Q: The target is Cupin, from bacteria: MTQPIHPVGGATFDLAAVEREMRREDAYQREGHTARTLVREPDLRIVLIVMKAGARMAEHRASETVSVHALSGHVRLRLPDKTVELPFGRLLVLEKGLRHDVEAIEESAFLLTLGWKSP

The starting antibody Fv is: VH: QVQLQQSGPRLVRPSQTLSLTCAISGDSITEDYVLWSWIRQSPSRGLEWLGRTFVGSYPFNDYAVSVKSRITVNPDTSRNQFTLQLNSVTPEDTALYYCARKYVVRSGYGSYFDYWGQGTLVTVSS VL: QSALTQPASVSGSPGQSITISCTGTSSDVRIDESVSWYQQHPDKAPKVLLYEVSKRASGVSSRFSGSKSGNTASLTISGLQAEDQADYHCSSRTGRIPTVFGGGTKLTVL

Backbone model:
């Protein structure tokens, strides 16, 4: 099981290769989605998520302001007052505390980037 | 039963805009997990995907790189149809044009074109 | 210059089995579990035969089967019949490109 990389002097990730690896995991086949933390620093977390079409991620509250960047496919995020379509190339920023869920309309990948500070 | 009916001119002059319409019956253009697509076919290129529209909360389009600068796909929800516009055509755009529905299989990998229009042979010449 | 390579033609006699291949051209153009196959008779629109590599679409005979090994998907037609004479196309997603087609294969039934 691969550990997150501490970016000392700069680190690069081949996101397409990581997506392919994640999609071969048994958890992806069984659960329809899986996540991998790429960066875990005191003030920054970056997480890559892959989802099969029709998969849903249960409602969450954003613990910090988070960006959601669609890398492939199309995800739909339901917010309290609107629904946001997030196809490849589109970026959504969620306010701290905002409730949301995620549904994949197609098999998808998206990147979460968030600041990580204890309250 | 879903049916896709195509219409539009069969002859277009070079430099003009090719415009085709695909009317949908037996389904709604706003259905989730489907993508309304245009595909063309020629002896030299075989089947070539051109682009698609998805009508969720708002329309979202995706286009093939080869035509991205010249193509527009427009959904019309009130008429339950979608159009293809391809600008600045040349004789190399001569092809049999199809609209098709791409069905996305839930809880899986697959999507496939399950319904196709009848095809429109468009000739681009002077 | 198709992203997916198919043989241009294949032939067989009635009753025989034939296989048509569909191969991704590089590590960036990879066949995955999204492979689908279409049959196209002259002057007709394509009709889906298989999706997700090996699943048959509704109404498709069990004589059509599919498989995948490495970066190559295969369509096999057993018990070849005259009406199987047609063009056959594979399709797959490749990375961020939602749809690519193979160059097509003309099947001749002798």
């Amino acid at each position: 099981m691969t550990q997150p990389i501490h970016p000392v002097g700069g680190a690069t990730f081949d996101l397409a290769a990581v997506e392919r690896e994640m999609r071969r995991e048994d958890a992806y086949q069984r659960e329809g989605h899986t996540a991998r933390t790429l960066v875990r620093e005191p003030d920054l977390r970056i997480v890559l998520i892959v989802m099969k079409a029709g998969a849903r991620m249960a409602e969450h509250r954003a613990s910090e302001t988070v960006s959601v960047h669609a890398l492939s496919g199309h995800v739909r995020l339901r917010l309290p007052d609107k629904t946001v379509e997030l196809p490849f190339g589109r970026l959504l920023v969620l306010e701290k505390g905002l409730r949301h869920d995620v549904e994949a309309i197609e098999e998808s990948a998206f990147l979460l980037t968030l600041g990580w500070k204890s309250p | 039963q879903v049916q896709l009916q195509q219409s539009g001119p069969r002859l277009v002059r070079p430099s003009q805009t090719l415009s085709l319409t695909c009317a949908i019956s037996g389904d709604s253009i706003t259905e989730d997990y489907v993508l309304w697509s245009w595909i063309r076919q020629s002896p030299s290129r075989g089947l070539e995907w051109l682009g698609r529209t998805f009508v969720g909360s708002y329309p979202f389009n995706d286009y093939a790189v080869s035509v991205k600068s010249r193509i527009t796909v427009n959904p019309d929800t009130s008429r339950n149809q979608f159009t293809l516009q391809l600008n600045s055509v040349t004789p190399e755009d001569t092809a049999l044009y199809y609209c098709a529905r791409k069905y996305v299989v839930r809880s899986g990998y697959g999507s496939y074109f399950d319904y196709w229009g009848q095809g429109t042979l468009v000739t681009v010449s002077s | 210059q198709s992203a997916l390579t198919q043989p241009a033609s294949v032939s067989g006699s009635p009753g025989q089995s034939i296989t048509i291949s569909c191969t991704g051209t590089s590590s960036d153009v990879r066949i995955d579990e999204s492979v689908s196959w279409y049959q196209q008779h002259p002057d007709k629109a394509p009709k889906v035969l298989l999706y997700e590599v090996s699943k048959r679409a509704s109404g498709v005979s069990s004589r059509f089967s599919g498989s995948k090994s490495g970066n190559t998907a295969s369509l096999t037609i057993s018990g070849l019949q005259a009406e199987d004479q047609a063009d056959y196309h594979c399709s797959s997603r490749t990375g961020r490109i939602p749809t690519v087609f193979g160059g097509g294969t003309k099947l001749t039934v002798l």

Every structure and outcome here is predicted by computation rather than measured.

Numbering sequentially along each chain, what does heavy-chain Val105→Ser do? This CDR-H3 valine only grazes target Ala53.

A: The mutant ranks far lower than the start, which remains the incumbent. No reliable pose emerges, and so slight a contact doesn't explain the drop.

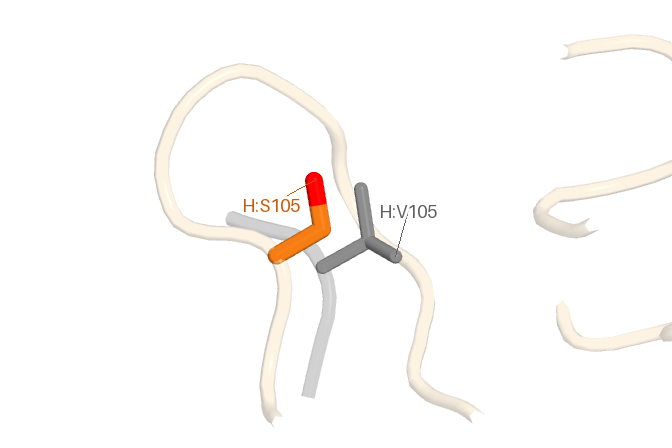
Heavy-chain Val105→Ser is shown with the old side chain gray and the new one orange; target residues, blue in close-ups, are too distant to appear. The close-ups each come from a single predicted structure, whose polar contacts are dashed; the discussion ignores those that don't recur across predictions.

Q: What about light-chain Gly95→Arg in CDR-L3, where glycine has no steady target contact?

A: The modelled interaction gets stronger, and this becomes the incumbent. The arginine lies against target Ala16 and Glu19, forming a salt bridge with the glutamate. Its reach and complementary charge probably suit that helix.

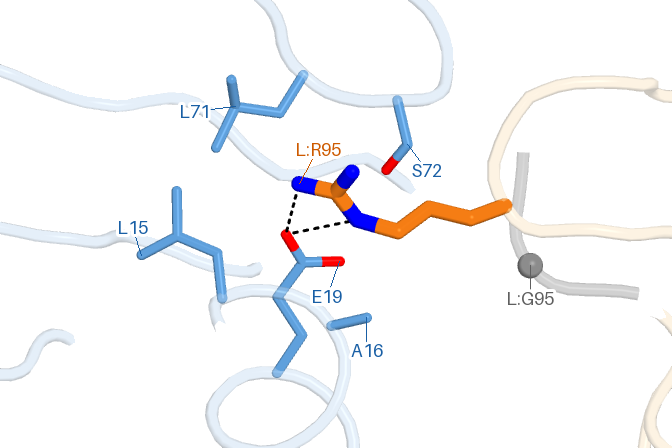
Light-chain Gly95→Arg appears with target Leu15, Ala16, Glu19, Leu71 and Ser72.

Q: Heavy-chain Gly108, in CDR-H3, brushes target Lys52 and Ala53. How does Gly108→Asn fare?

A: It ranks far lower, so glycine stays. The complex cannot be modelled with confidence; asparagine may be too bulky for this part of the loop.

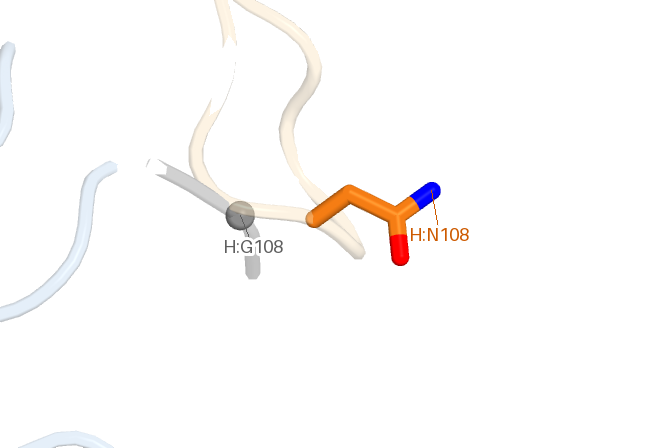
Heavy-chain Gly108→Asn is laid onto the earlier design's pose, with no target residue near enough to draw.

Q: And heavy-chain Phe54→His, in CDR-H2? The phenyl ring rests against target His74 and Ile105.

A: The modelled interaction gets weaker, and phenylalanine is kept. Histidine hydrogen-bonds to target Arg76, but hydrogen bonds from heavy-chain Ser57 to target Glu85 and from heavy-chain Tyr58 to target Arg90 disappear. A nonpolar ring seems to seat this loop better.

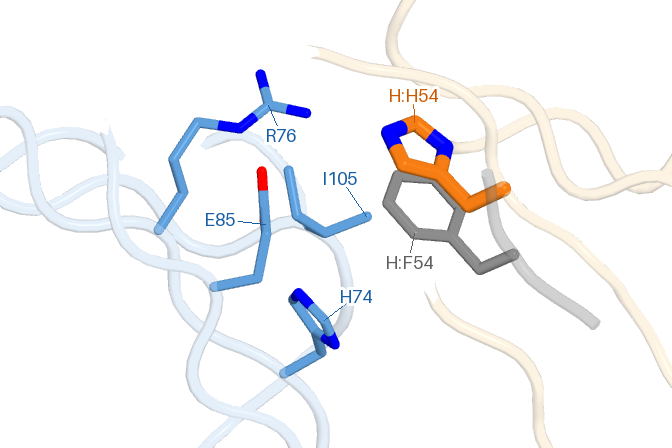
Heavy-chain Phe54→His is drawn with target His74, Arg76, Glu85 and Ile105.

Q: In the same loop, heavy-chain Gly56 lightly contacts target Arg76 and Glu85. What comes of Gly56→Arg?

A: A much lower ranking leaves the incumbent in place. No dependable pose is found, though crowding or repulsion from target Arg76 is a plausible cause.

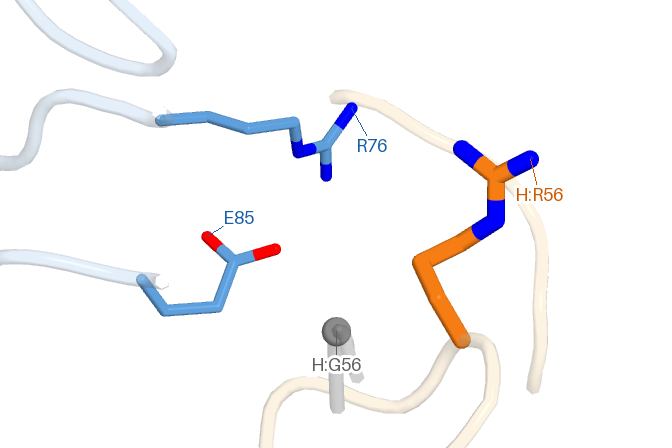
Heavy-chain Gly56→Arg is shown beside target Arg76 and Glu85.

Q: Heavy-chain Tyr33, in CDR-H1, sits against target Gly54 and Ile105 and hydrogen-bonds to target Glu103. What does Tyr33→Gln do?

A: That mutant ranks lower and is set aside. Its placement is uncertain. Glutamine can still form hydrogen bonds, so the ring's broad surface may be what it lacks.

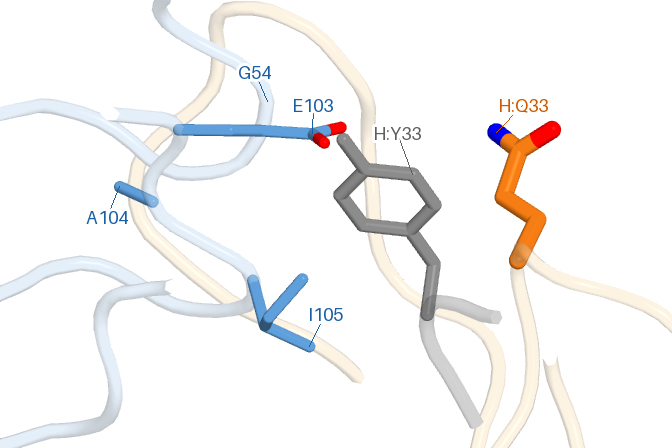
Heavy-chain Tyr33→Gln appears with target Gly54, Glu103, Ala104 and Ile105.

Q: How about heavy-chain Arg52→Leu? This CDR-H2 arginine forms a salt bridge with target Glu106.

A: The modelled interaction gets far weaker, so arginine stays. There is no trustworthy pose to inspect, but leucine would presumably leave the glutamate without its countercharge.

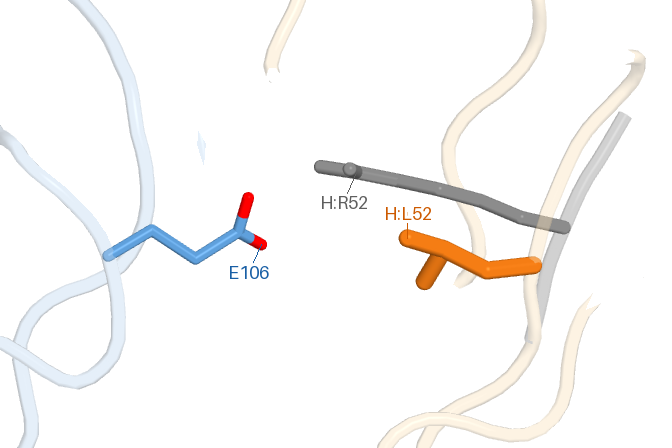
Heavy-chain Arg52→Leu is drawn with target Glu106.

Q: Heavy-chain Phe60, also in CDR-H2, nestles against target His74, Glu85 and Pro87. What happens with Phe60→Arg?

A: It ranks far below the incumbent and is dropped. The prediction settles on no clear arrangement. Despite the nearby glutamate, this patch probably suits a flat ring better than a flexible, charged chain.

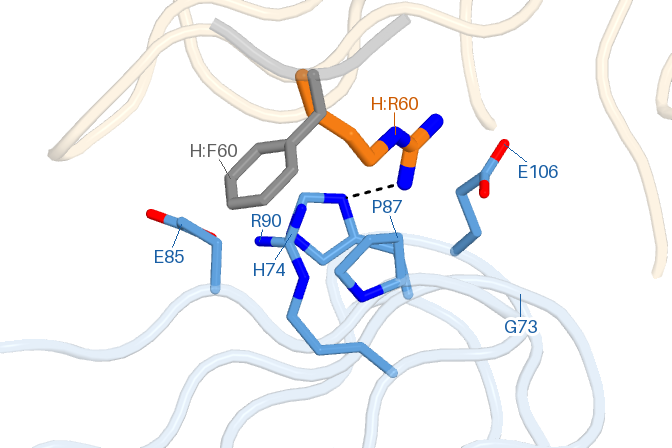
Heavy-chain Phe60→Arg is shown among target residues including His74, Glu85 and Pro87.

Q: And heavy-chain Leu35→Tyr, in CDR-H1, where leucine touches target Glu106?

A: The modelled interaction gets much stronger, making this the incumbent. Tyrosine keeps that contact and reaches target His74, both pressing against it and hydrogen-bonding to it. This fit likely outweighs the hydrogen bonds lost at heavy-chain Ser57 and Tyr58, perhaps helped by new contacts with target Glu107.

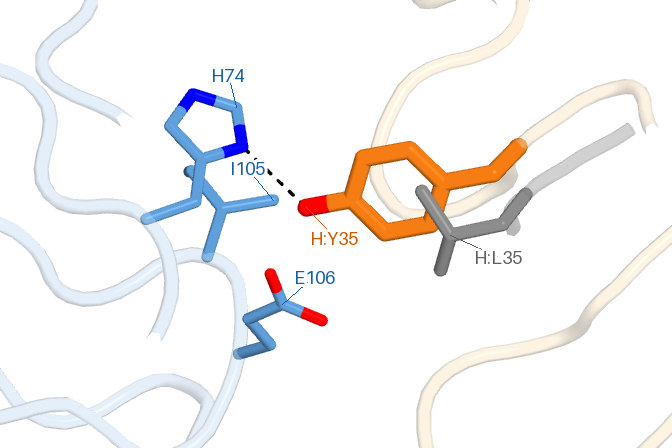
Heavy-chain Leu35→Tyr appears with target His74, Ile105 and Glu106.

Q: Heavy-chain Tyr109, in CDR-H3, hydrogen-bonds to target Gln29 and leans on target Lys52 and Glu107. What about Tyr109→Ser?

A: This mutant ranks higher and takes over as incumbent. Serine trades those contacts for a hydrogen bond to target Glu107, suggesting that a small donor fits better beside that acid.

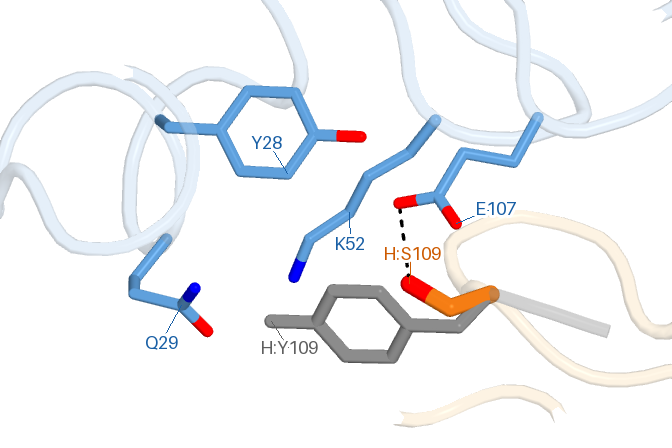
Heavy-chain Tyr109→Ser is drawn with target Tyr28, Gln29, Lys52 and Glu107.

Q: How does heavy-chain Tyr58→Asp + Gly108→Ser do? The CDR-H2 tyrosine lies against target Arg90, and the glycine now shares a backbone hydrogen bond with target Ala53.

A: The pair ranks higher, and both mutations are carried forward. Aspartate forms a salt bridge with target Arg90, contacts target Val84 and Glu85, and hydrogen-bonds to the latter's backbone. Serine, smaller than the earlier asparagine, preserves the bond to target Ala53. The charge pairing may help, but neither mutation is tested alone.

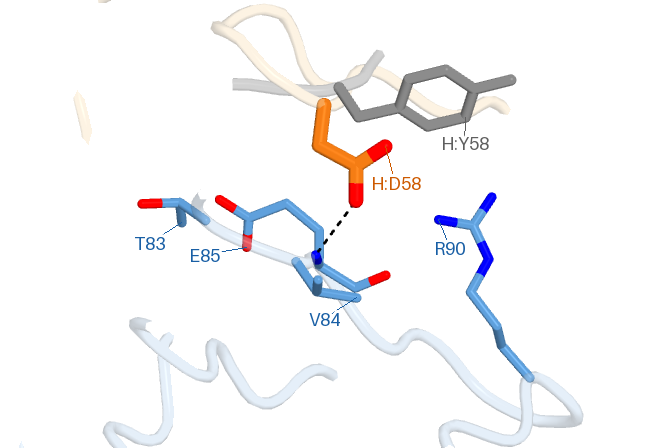
Heavy-chain Tyr58→Asp is shown with target Thr83, Val84, Glu85 and Arg90.

Q: Heavy-chain Val104, in CDR-H3, rests on target Glu106. What does Val104→Lys do?

A: The modelled interaction weakens, so valine remains. Lysine contacts target Ala53 and Ile105 instead of pairing with the glutamate. Heavy-chain Asp32 loses its salt bridge to target Arg76, and heavy-chain Ser107 its backbone bond to target Ala53. The longer chain apparently disturbs the surrounding fit.

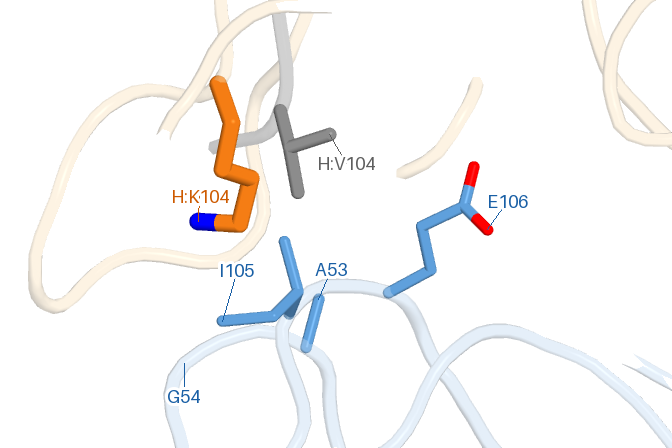
Heavy-chain Val104→Lys appears with target Ala53, Gly54, Ile105 and Glu106.

Q: And heavy-chain Val104→Thr, at that same contact with target Glu106?

A: The ranking is essentially unchanged, and the incumbent stays. Threonine makes the same contact with a similar branched shape, so size probably matters more here than polarity.

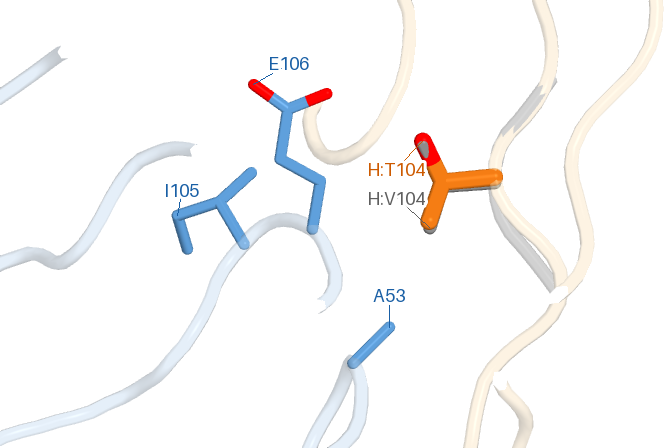
Heavy-chain Val104→Thr is drawn with target Ala53, Ile105 and Glu106.

Q: Heavy-chain Tyr35 touches target His74 and Glu106 and hydrogen-bonds to the histidine. What follows from Tyr35→Phe?

A: The mutant ranks lower, and tyrosine is retained. Phenylalanine contacts target Ile105 and Glu106 but loses target His74, while heavy-chain Asp58 loses its bond to the backbone of target Glu85. The hydroxyl therefore seems to supply part of tyrosine's advantage.

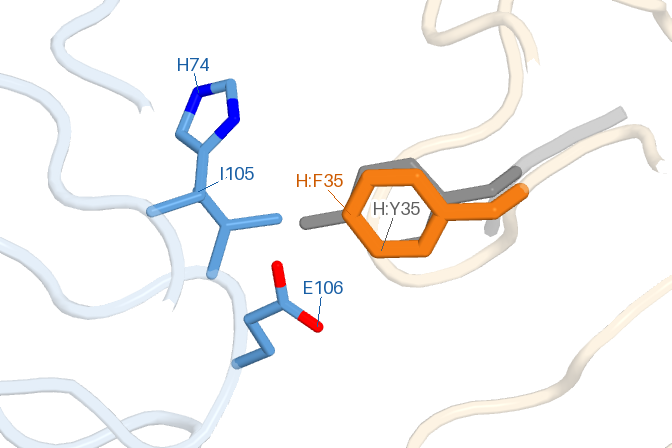
Heavy-chain Tyr35→Phe is shown with target His74, Ile105 and Glu106.

Q: Which design ranks highest overall?

A: The one combining light-chain Gly95→Arg with heavy-chain Leu35→Tyr + Tyr58→Asp + Gly108→Ser + Tyr109→Ser. It ranks far above the start, and its interface is confidently predicted.

Its sequence is: VH: QVQLQQSGPRLVRPSQTLSLTCAISGDSITEDYVYWSWIRQSPSRGLEWLGRTFVGSDPFNDYAVSVKSRITVNPDTSRNQFTLQLNSVTPEDTALYYCARKYVVRSSSGSYFDYWGQGTLVTVSS VL: QSALTQPASVSGSPGQSITISCTGTSSDVRIDESVSWYQQHPDKAPKVLLYEVSKRASGVSSRFSGSKSGNTASLTISGLQAEDQADYHCSSRTRRIPTVFGGGTKLTVL

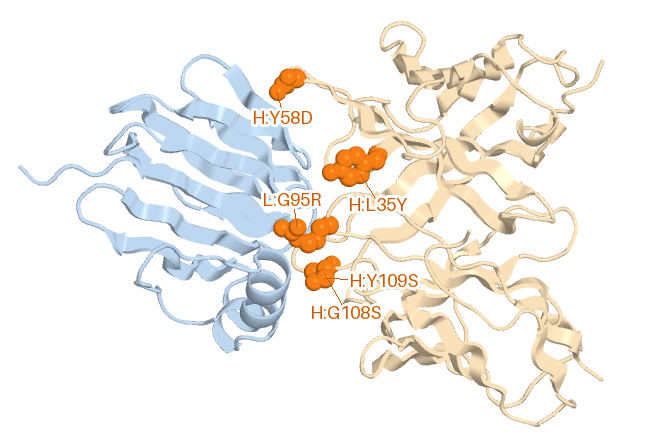
The whole final complex shows the target in pale blue, the binder in pale orange and the side chains that differ from the start as orange spheres.

Q: What does this target want from a binder?

A: The predictions favor complementary charges. Heavy-chain Arg52, Asp32 and Asp58 pair with target Glu106, Arg76 and Arg90, respectively, while light-chain Arg93 and Arg95 pair with target Glu107 and Glu19. Of these, only heavy-chain Arg52 and light-chain Arg95 are supported by single mutations.

They also favor aromatic rings along the target's strands: heavy-chain Tyr33 by target Ile105, heavy-chain Phe54 and Phe60 around target His74, and heavy-chain Tyr35 offering that histidine a hydroxyl. In heavy-chain CDR-H3, they prefer compact residues: valine or threonine at 104, valine at 105, glycine or serine at 108 and serine at 109.

On the heavy chain, they argue against trading the rings at 33, 54 and 60 for more polar residues, removing the charge at 52, putting long basic chains at 56 or 104, and using serine at 105 or asparagine at 108.